The target is a DUF4258 domain-containing protein from a Bacteroidota bacterium.

Target sequence: MDFVYSKHALIQIELRNLPVSAVEDVLRNPDRIINDVADVLVYQKVVIEAGKSYLYRVFVNASKTPGMVITAYRTSKTDKYENKI

Starting nanobody, numbered sequentially along the chain: DVQLVESGGGLVHPGGSLRLSCAASGRTSGVKFMGWFRQAPGKDREFVAAIVLKVGSTYYADSVQGRFTISRDNDKNSVYLQMNSLKPEDTAVYYCAATNSNYSTRSAGDWDYWGRGTQVTVSS

Folding the sequences together gives this model.
């Protein structure tokens, strides 16, 4: 399962201090994949960091192979997204 | 509603291969994800693999990554599970699952439709 990263995604990962290993873990072992608009998928996983829960959201353009990571972020407001079913 | 029928299970020696098929019928136009779960004796039903039907993106349980491949044929409303390098630990009833939800998860409770399952036995 291969992914490429857009220049924008790499900049956002760095600016938001997201460990690349965490983003890759979300892509490899997501808790949930969501169909967004067009051919964009959102890979989500709750990750425990220093005893605190964060929801990682990684956005992938899946219209091409390999899929391209277009942005990512994490949020401590995990209940906002985990209870959307 | 949606009916799912699995086939292709059987007995195979360790290191062998099997290909499971799942045909969906009924009101399939709203189904967005299909996948496979398995249940070994005395264990809970566990996630194996899933595919996003619109775009073909896939994801897998760690225990099967690199050995199993999920694929789709949207014209036949079918998904397949190619299982290579089979181990005794892969012995289970394999269930096809599907959901109308706009998301898929590793939790069996979040999937809407289920097949009756097909037995896979990996033994010497």
């Amino acid at each position: 399962m291969d992914f490429v990263y857009s220049k924008h995604a790499l900049i956002q990962i760095e600016l938001r201090n997201l460990p690349v290993s965490a983003v890759e873990d979300v892509l490899r072992n997501p808790d949930r994949i969501i169909n967004d608009v067009a051919d964009v998928l959102v890979y989500q996983k709750v990750v425990i960091e220093a005893g605190k829960s964060y929801l990682y959201r990684v956005f992938v353009n899946a219209s091409k192979t390999p899929g391209m990571v277009i942005t990512a972020y994490r949020t401590s407001k995990t209940d906002k997204y985990e209870n959307k079913i | 509603d949606v009916q799912l029928v699995e086939s292709g299970g059987g007995l195979v020696h360790p290191g062998g291969s099997l290909r499971l098929s799942c045909a969906a019928s009924g009101r399939t136009s709203g189904v967005k994800f299909m996948g496979w779960f398995r249940q070994a004796p005395g264990k809970d039903r566990e996630f194996v693999a899933a595919i996003v039907l619109k775009v073909g993106s896939t994801y897998y349980a760690d225990s099967v990554q690199g050995r199993f491949t999920i694929s789709r044929d949207n014209d036949k409303n079918s998904v397949y599970l190619q299982m290579n390098s089979l181990k005794p630990e892969d012995t289970a009833v394999y269930y096809c699952a599907a959901t109308n939800s706009n998301y898929s998860t590793r939790s069996a409770g979040d999937w809407d439709y289920w097949g009756r399952g097909t037995q896979v036995t990996v033994s010497s």

Every structure and effect described here is a computed prediction, not a measurement.

## Design 1: Y103E

The binder's Tyr103, in CDR3, rests against the target's Arg32 and Ile34. With Y103E, predicted binding is about unchanged. Glutamate keeps the Ile34 contact and forms a salt bridge with Arg32, which may make up for the missing ring. The starting sequence remains the parent sequence.

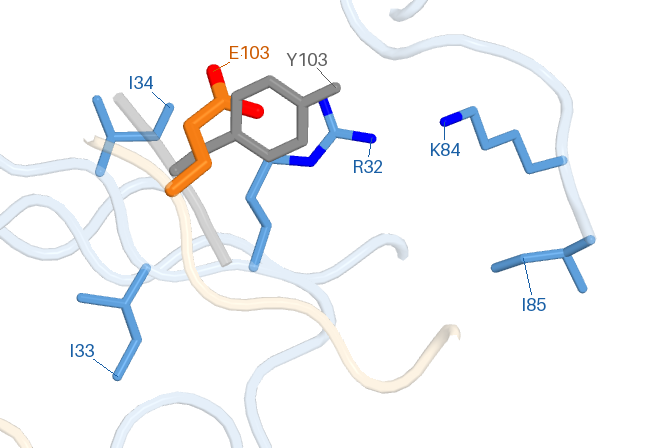
Y103E near the target's Arg32 and Ile34, with the old side chain in gray, the new one in orange and target residues in blue. Throughout, dashed lines are the polar contacts of just the one model drawn; only those that persist from model to model count as bonds in the text.

## Design 2: S57F

In CDR2, Ser57 only grazes the target's Leu41, Tyr43 and Ala62. The substitution S57F is predicted to be helpful. The phenyl ring lies against Met1, Phe3, Leu41, Ala62 and Gly67 of the target, probably covering a hydrophobic patch that serine leaves exposed. This design becomes the parent sequence.

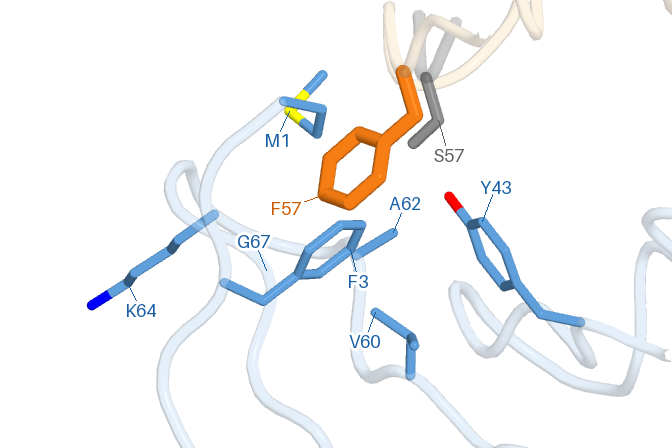
S57F with the target's Met1, Phe3, Tyr43, Ala62 and Gly67.

## Design 3: F33V, F57R and Y103W

Three aromatic binder residues change together. Phe33 in CDR1 touches the target's Ile33 and Asn35, Phe57 covers the hydrophobic patch, and Tyr103 contacts Arg32, Ile34 and Lys84.

The design is predicted to bind far worse, and no reliable complex emerges. Putting a charge on the patch is a plausible cause, but the three effects cannot be separated. The parent sequence is kept.

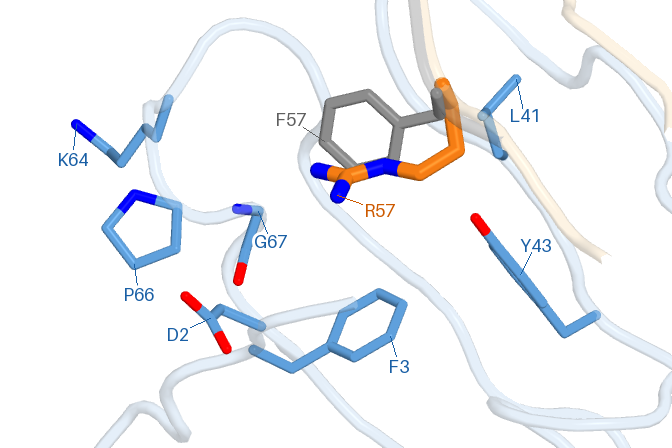
F57R among the target's Phe3, Leu41, Tyr43 and Gly67.

## Design 4: Y59L

Tyr59, in CDR2, sits on the target's Pro30 and Ile33. Predicted binding is stronger with Y59L, which is carried forward. Leucine touches the same residues, so a compact aliphatic group may simply fit this nonpolar spot better. Elsewhere, the binder's Lys54 gains a hydrogen bond to the backbone of the target's Ala38, while the binder's Asp62 loses a salt bridge to the target's Arg28.

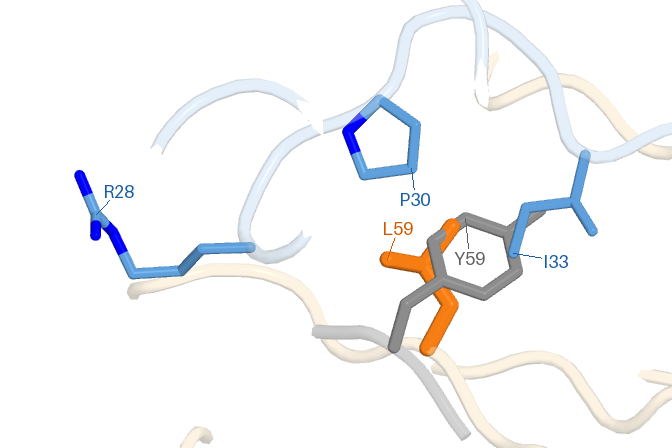
Y59L beside the target's Arg28, Pro30 and Ile33.

## Design 5: K32I

The binder's Lys32, in CDR1, makes only glancing contact with the target's Asn35. K32I is predicted to be harmful. Isoleucine does settle against Asn35, but the binder's Asn102 loses some of its contact with that residue, and Lys54 loses its hydrogen bond to the target's Ala38. A branched hydrophobic group may be a poor neighbor for this polar loop. Lys32 stays.

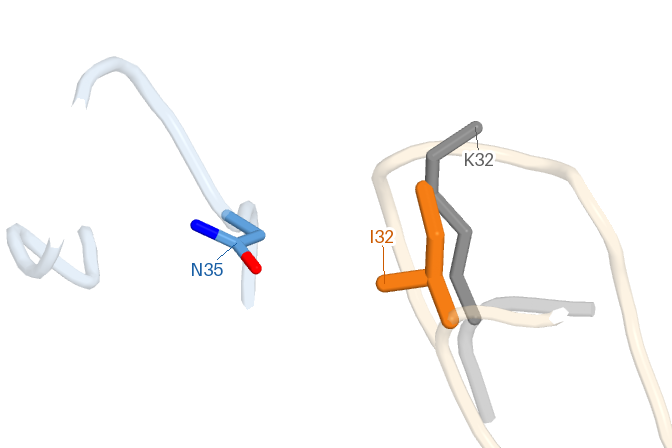
K32I next to the target's Asn35.

## Design 6: K54R

Lys54, in CDR2, forms a salt bridge with the target's Asp39 and a hydrogen bond to the backbone of Ala38. K54R is predicted to be harmless, with no clear gain. Arginine makes both interactions too, suggesting that either long, positive side chain can serve here. The parent sequence keeps lysine.

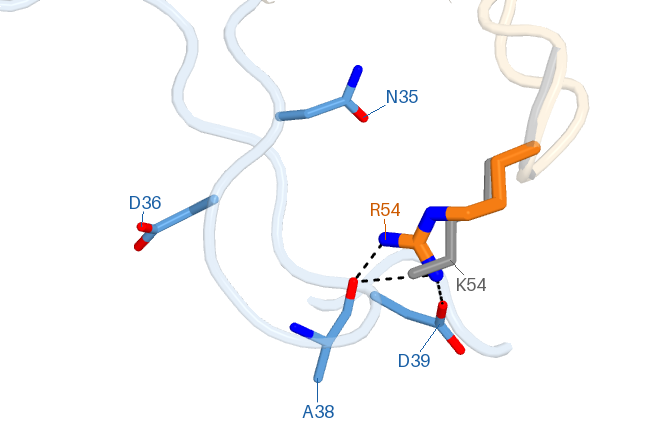
K54R at the target loop that includes Ala38 and Asp39.

## Design 7: F57L

The binder's Phe57 spans the target patch formed by Met1, Phe3, Leu41, Ala62 and Gly67. After F57L, predicted binding is greatly reduced, and the nanobody cannot be placed with confidence. Leucine is also hydrophobic, so the size and flat shape of the ring probably matter. Phe57 is retained.

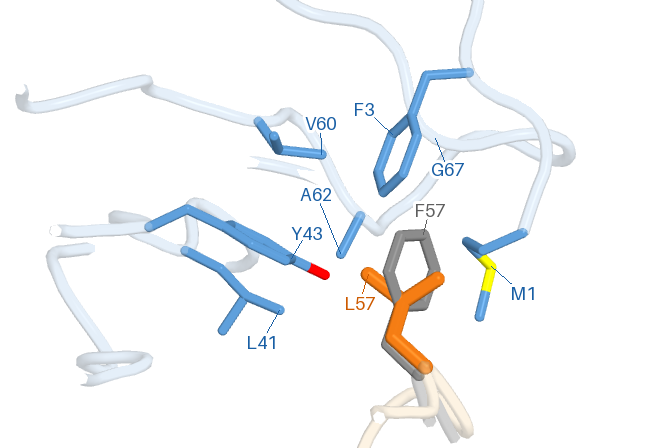
F57L with the target's Met1, Phe3, Leu41, Ala62 and Gly67.

## Design 8: V52G, K54W and F57L

All three substitutions fall in CDR2, where Val52 touches the target's Leu41, Lys54 pairs with Asp39 and Phe57 covers the patch. Predicted binding is much weaker, with no dependable binding mode. F57L does comparable damage alone, so this says little about the other two substitutions. None is kept.

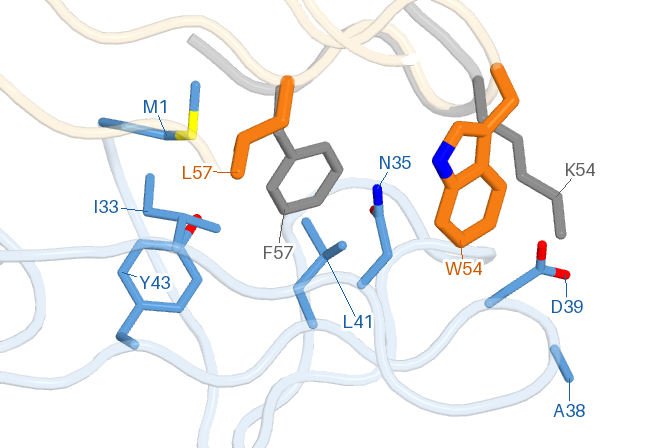
F57L and K54W near the target's Met1, Ala38, Asp39 and Leu41.

## Design 9: S104A

Ser104, in CDR3, forms a backbone-to-backbone hydrogen bond with the target's Ile33. S104A improves predicted binding and enters the parent sequence.

The hydrogen bond survives, since it needs no side chain, and the binder's Phe33 regains contact with the target's Ile33. A methyl group may suit these nonpolar surroundings better than a hydroxyl. The binder's Lys54 and Asn102 each lose a hydrogen bond, however, so the contacts do not fully explain the gain.

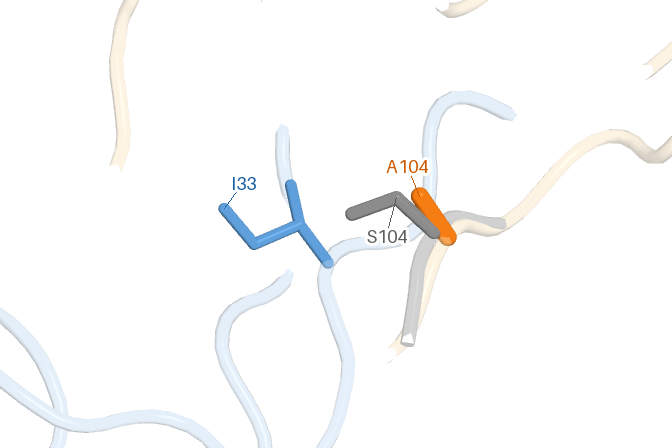
S104A alongside the target's Ile33.

## Design 10: K54R, S101K and Y103W

In the parent sequence, Lys54 pairs with the target's Asp39, Ser101 in CDR3 has no lasting contact, and Tyr103 lies on Arg32 and Ile34. The combination is predicted to bind better, and all three substitutions are carried forward.

Arg54 keeps the salt bridge, leans on the target's Ala38 and hydrogen-bonds to its backbone. Trp103 offers a broader ring to the target's Arg32 and Ile34, while Lys101 finds no stable partner. No single substitution can take the credit, and K54R alone was neutral in an earlier parent sequence.

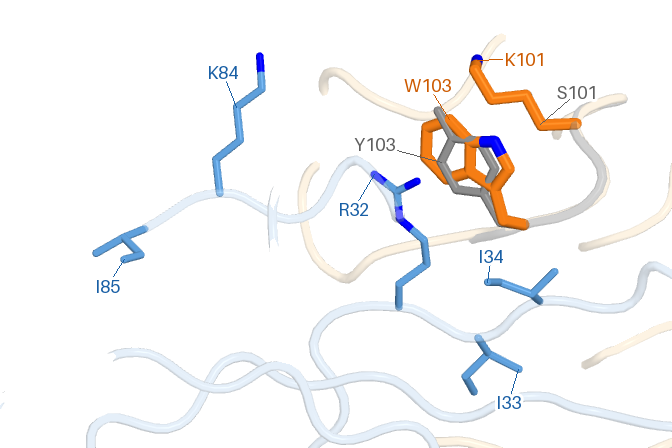
Y103W and S101K, with the target's Arg32, Ile34 and Lys84.

## Design 11: L59V

L59V shortens the binder side chain that lies over the target's Pro30 and Ile33. Predicted binding is essentially unchanged. Valine still reaches both residues, which suggests that a modest aliphatic group is enough. The parent sequence keeps Leu59.

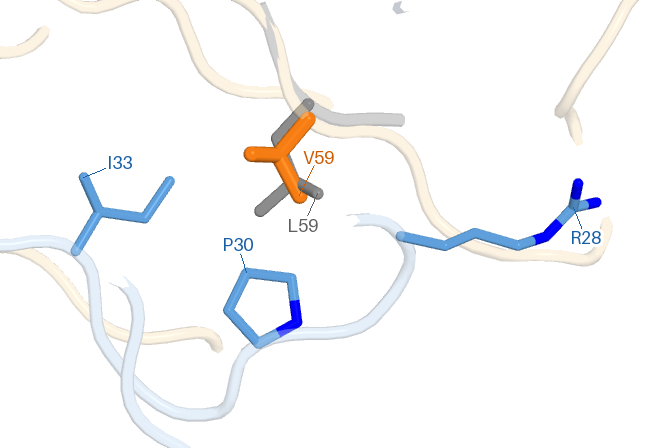
L59V near the target's Pro30 and Ile33.

## Design 12: F57R

F57R, now on its own, replaces the binder's ring on the patch around the target's Phe3 and Leu41. It is predicted to be harmful. Arginine still touches the target's Leu41 and Ala62 but gives up Met1, Phe3 and Gly67. A flexible, charged chain probably covers this surface poorly, and Phe57 stays.

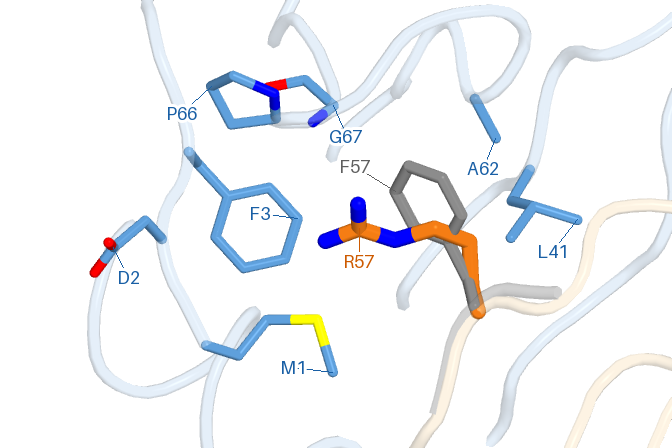
F57R with the target's Met1, Phe3, Leu41, Ala62 and Gly67.

## Design 13: F57L, L59N and A104L

Here the binder's Phe57 covers the patch, Leu59 sits on the target's Pro30 and Ile33, and Ala104 pairs with the Ile33 backbone. With all three replaced, predicted binding is reduced, and the parent sequence stands.

Asn59 adds hydrogen bonds to the backbone of the target's Leu27 and Arg28, and Leu104 adds side-chain contact with Ile33. Leu57, though, misses the target's Phe3 and Gly67. That loss is a likely contributor, given design 7, although the complex stays defined this time.

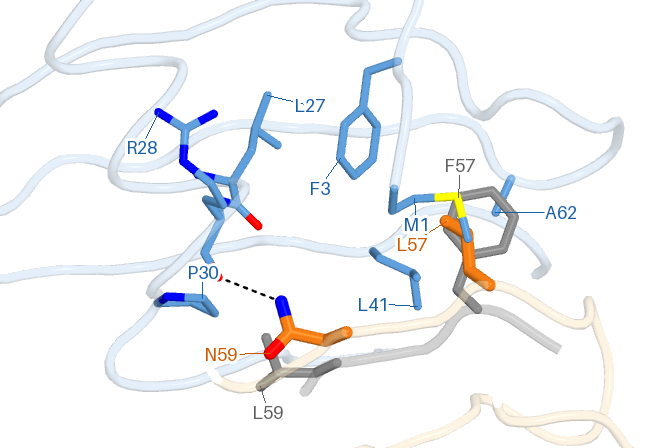
F57L and L59N with the target's Phe3, Leu27, Arg28, Pro30 and Leu41.

## Design 14: R54K, V55T and A104W

The binder's Arg54 engages the target's Ala38 and Asp39, Val55 touches Asp39, Leu41 and Ala62, and Ala104 bonds to the Ile33 backbone. This design is predicted to bind much worse, leaving no trustworthy complex to inspect. Lysine served at position 54 earlier, so the polar threonine or the bulky tryptophan is the likelier cause. All three are dropped.

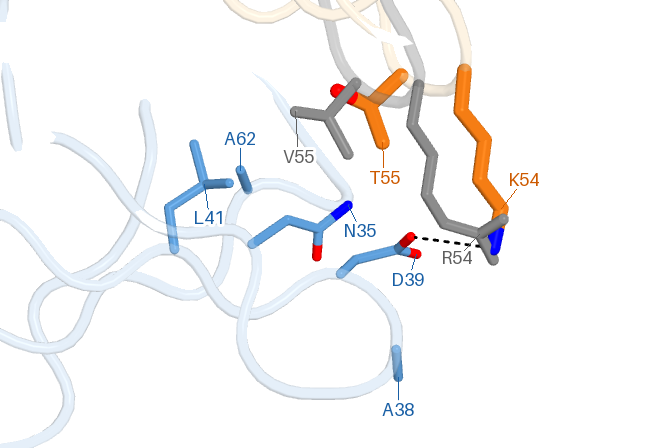
V55T and R54K near the target's Ala38, Asp39, Leu41 and Ala62.

## Design 15: V52W

The binder's Val52 nestles against the target's Asn35 and Leu41. V52W is predicted to be very harmful, and the nanobody no longer docks convincingly. There is probably too little room for an indole ring between the two proteins here. Val52 is retained.

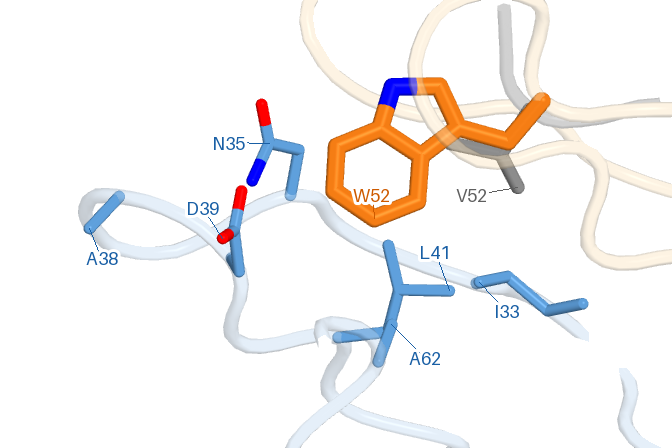
V52W among the target's Ile33, Asn35 and Leu41.

## Design 16: W103G

W103G removes the binder side chain that lies over the target's Arg32 and Ile34. Predicted binding is weaker, so Trp103 stays. Glycine only skims these residues, and the binder's Arg106 loses a hydrogen bond to the target's Asn29. Since glutamate was tolerated here earlier, the position seems to need a side chain that reaches the target, though not necessarily a ring. Glycine may also loosen the loop.

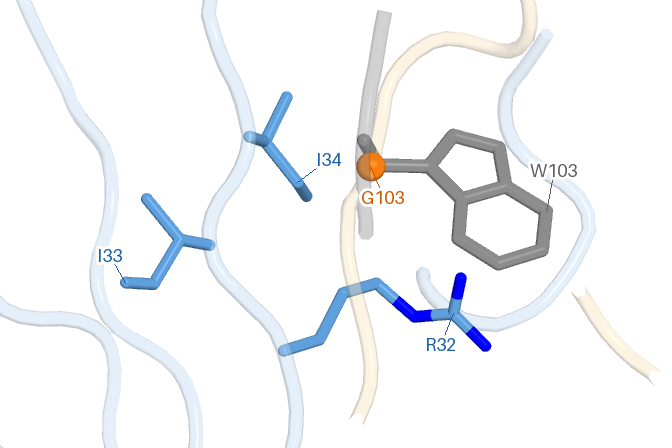
W103G beside the target's Arg32, Ile33 and Ile34.

## Design 17: R54L, N102W and W103I

The binder's Arg54 pairs with the target's Asp39, Asn102 hydrogen-bonds to Asp36 and the Asn35 backbone, and Trp103 covers Arg32 and Ile34. Replacing all three sharply reduces predicted binding, and no credible arrangement is found. Hydrophobic groups may be poor partners for the two aspartates, but no substitution is isolated. The parent sequence is kept.

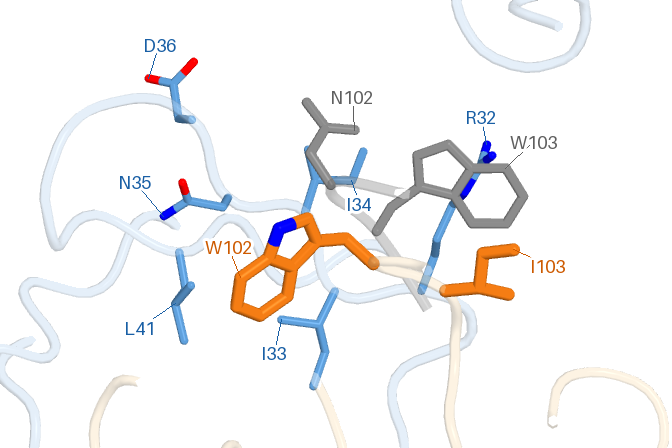
N102W and W103I along the target's Arg32 to Asp36.

## Design 18: V55K

Val55, in CDR2, contacts the target's Asp39, Leu41 and Ala62. With V55K, the nanobody is predicted to bind worse. Lysine forms a salt bridge with Asp39 but loses Leu41, and the neighboring Arg54 no longer leans on the target's Ala38. Asp39 already has Arg54 as a partner, so the extra charge probably cannot repay the lost nonpolar contact. Val55 stays.

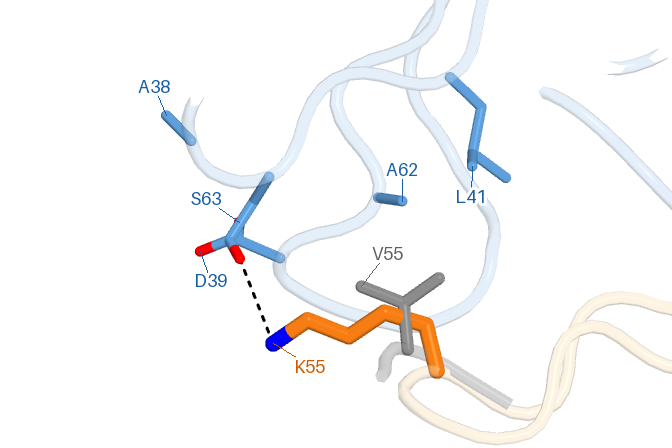
V55K with the target's Asp39, Leu41 and Ala62.

## Design 19: R106E

Arg106, in CDR3, hydrogen-bonds to the target's Asn29 and the backbone of Pro30. R106E weakens predicted binding and is not kept. Glutamate makes no persistent contact, probably because it is shorter and cannot donate a hydrogen bond to a backbone carbonyl.

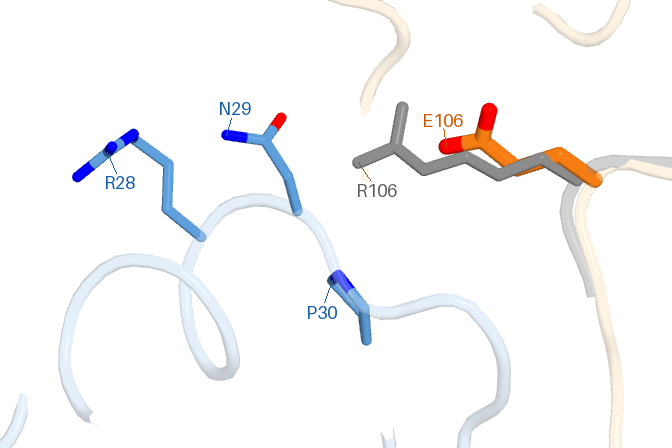
R106E near the target's Arg28, Asn29 and Pro30.

## What this target wants from a binder

The best sequence overall is design 10, which carries K54R, S57F, Y59L, S101K, Y103W and S104A. It has a confidently modelled interface and is predicted to bind far better than the starting nanobody.

Final sequence: DVQLVESGGGLVHPGGSLRLSCAASGRTSGVKFMGWFRQAPGKDREFVAAIVLRVGFTLYADSVQGRFTISRDNDKNSVYLQMNSLKPEDTAVYYCAATNKNWATRSAGDWDYWGRGTQVTVSS

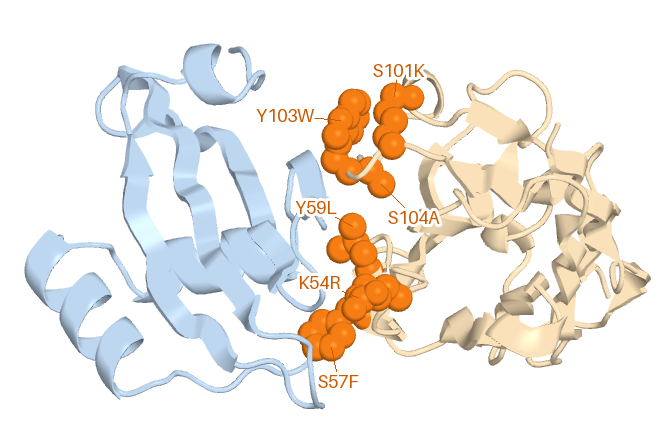
The final complex, with the target in pale blue, the binder in pale orange and the side chains that differ from the start as orange spheres.

In CDR2, the predictions favor phenylalanine at position 57, over the target's Met1, Phe3, Leu41, Ala62 and Gly67. Serine, leucine and arginine all do worse there. Around it they favor compact nonpolar residues: valine at 52 and 55 against the target's Leu41, and leucine or valine at 59 over Pro30 and Ile33. Arginine or lysine at 54 supplies a partner for the target's Asp39.

In CDR3, the favored designs pair the backbone of positions 102 and 104 with the target's Asn35 and Ile33, and alanine does better than serine at 104. Position 103 calls for a side chain that reaches the target's Arg32 and Ile34, and arginine at 106 provides hydrogen bonds to Asn29 and Pro30.

The predictions argue against tryptophan at binder position 52, isoleucine at 32, glycine at 103 and glutamate at 106. They also discourage trading nonpolar contact for charge at 55 or 57, even when a new salt bridge forms.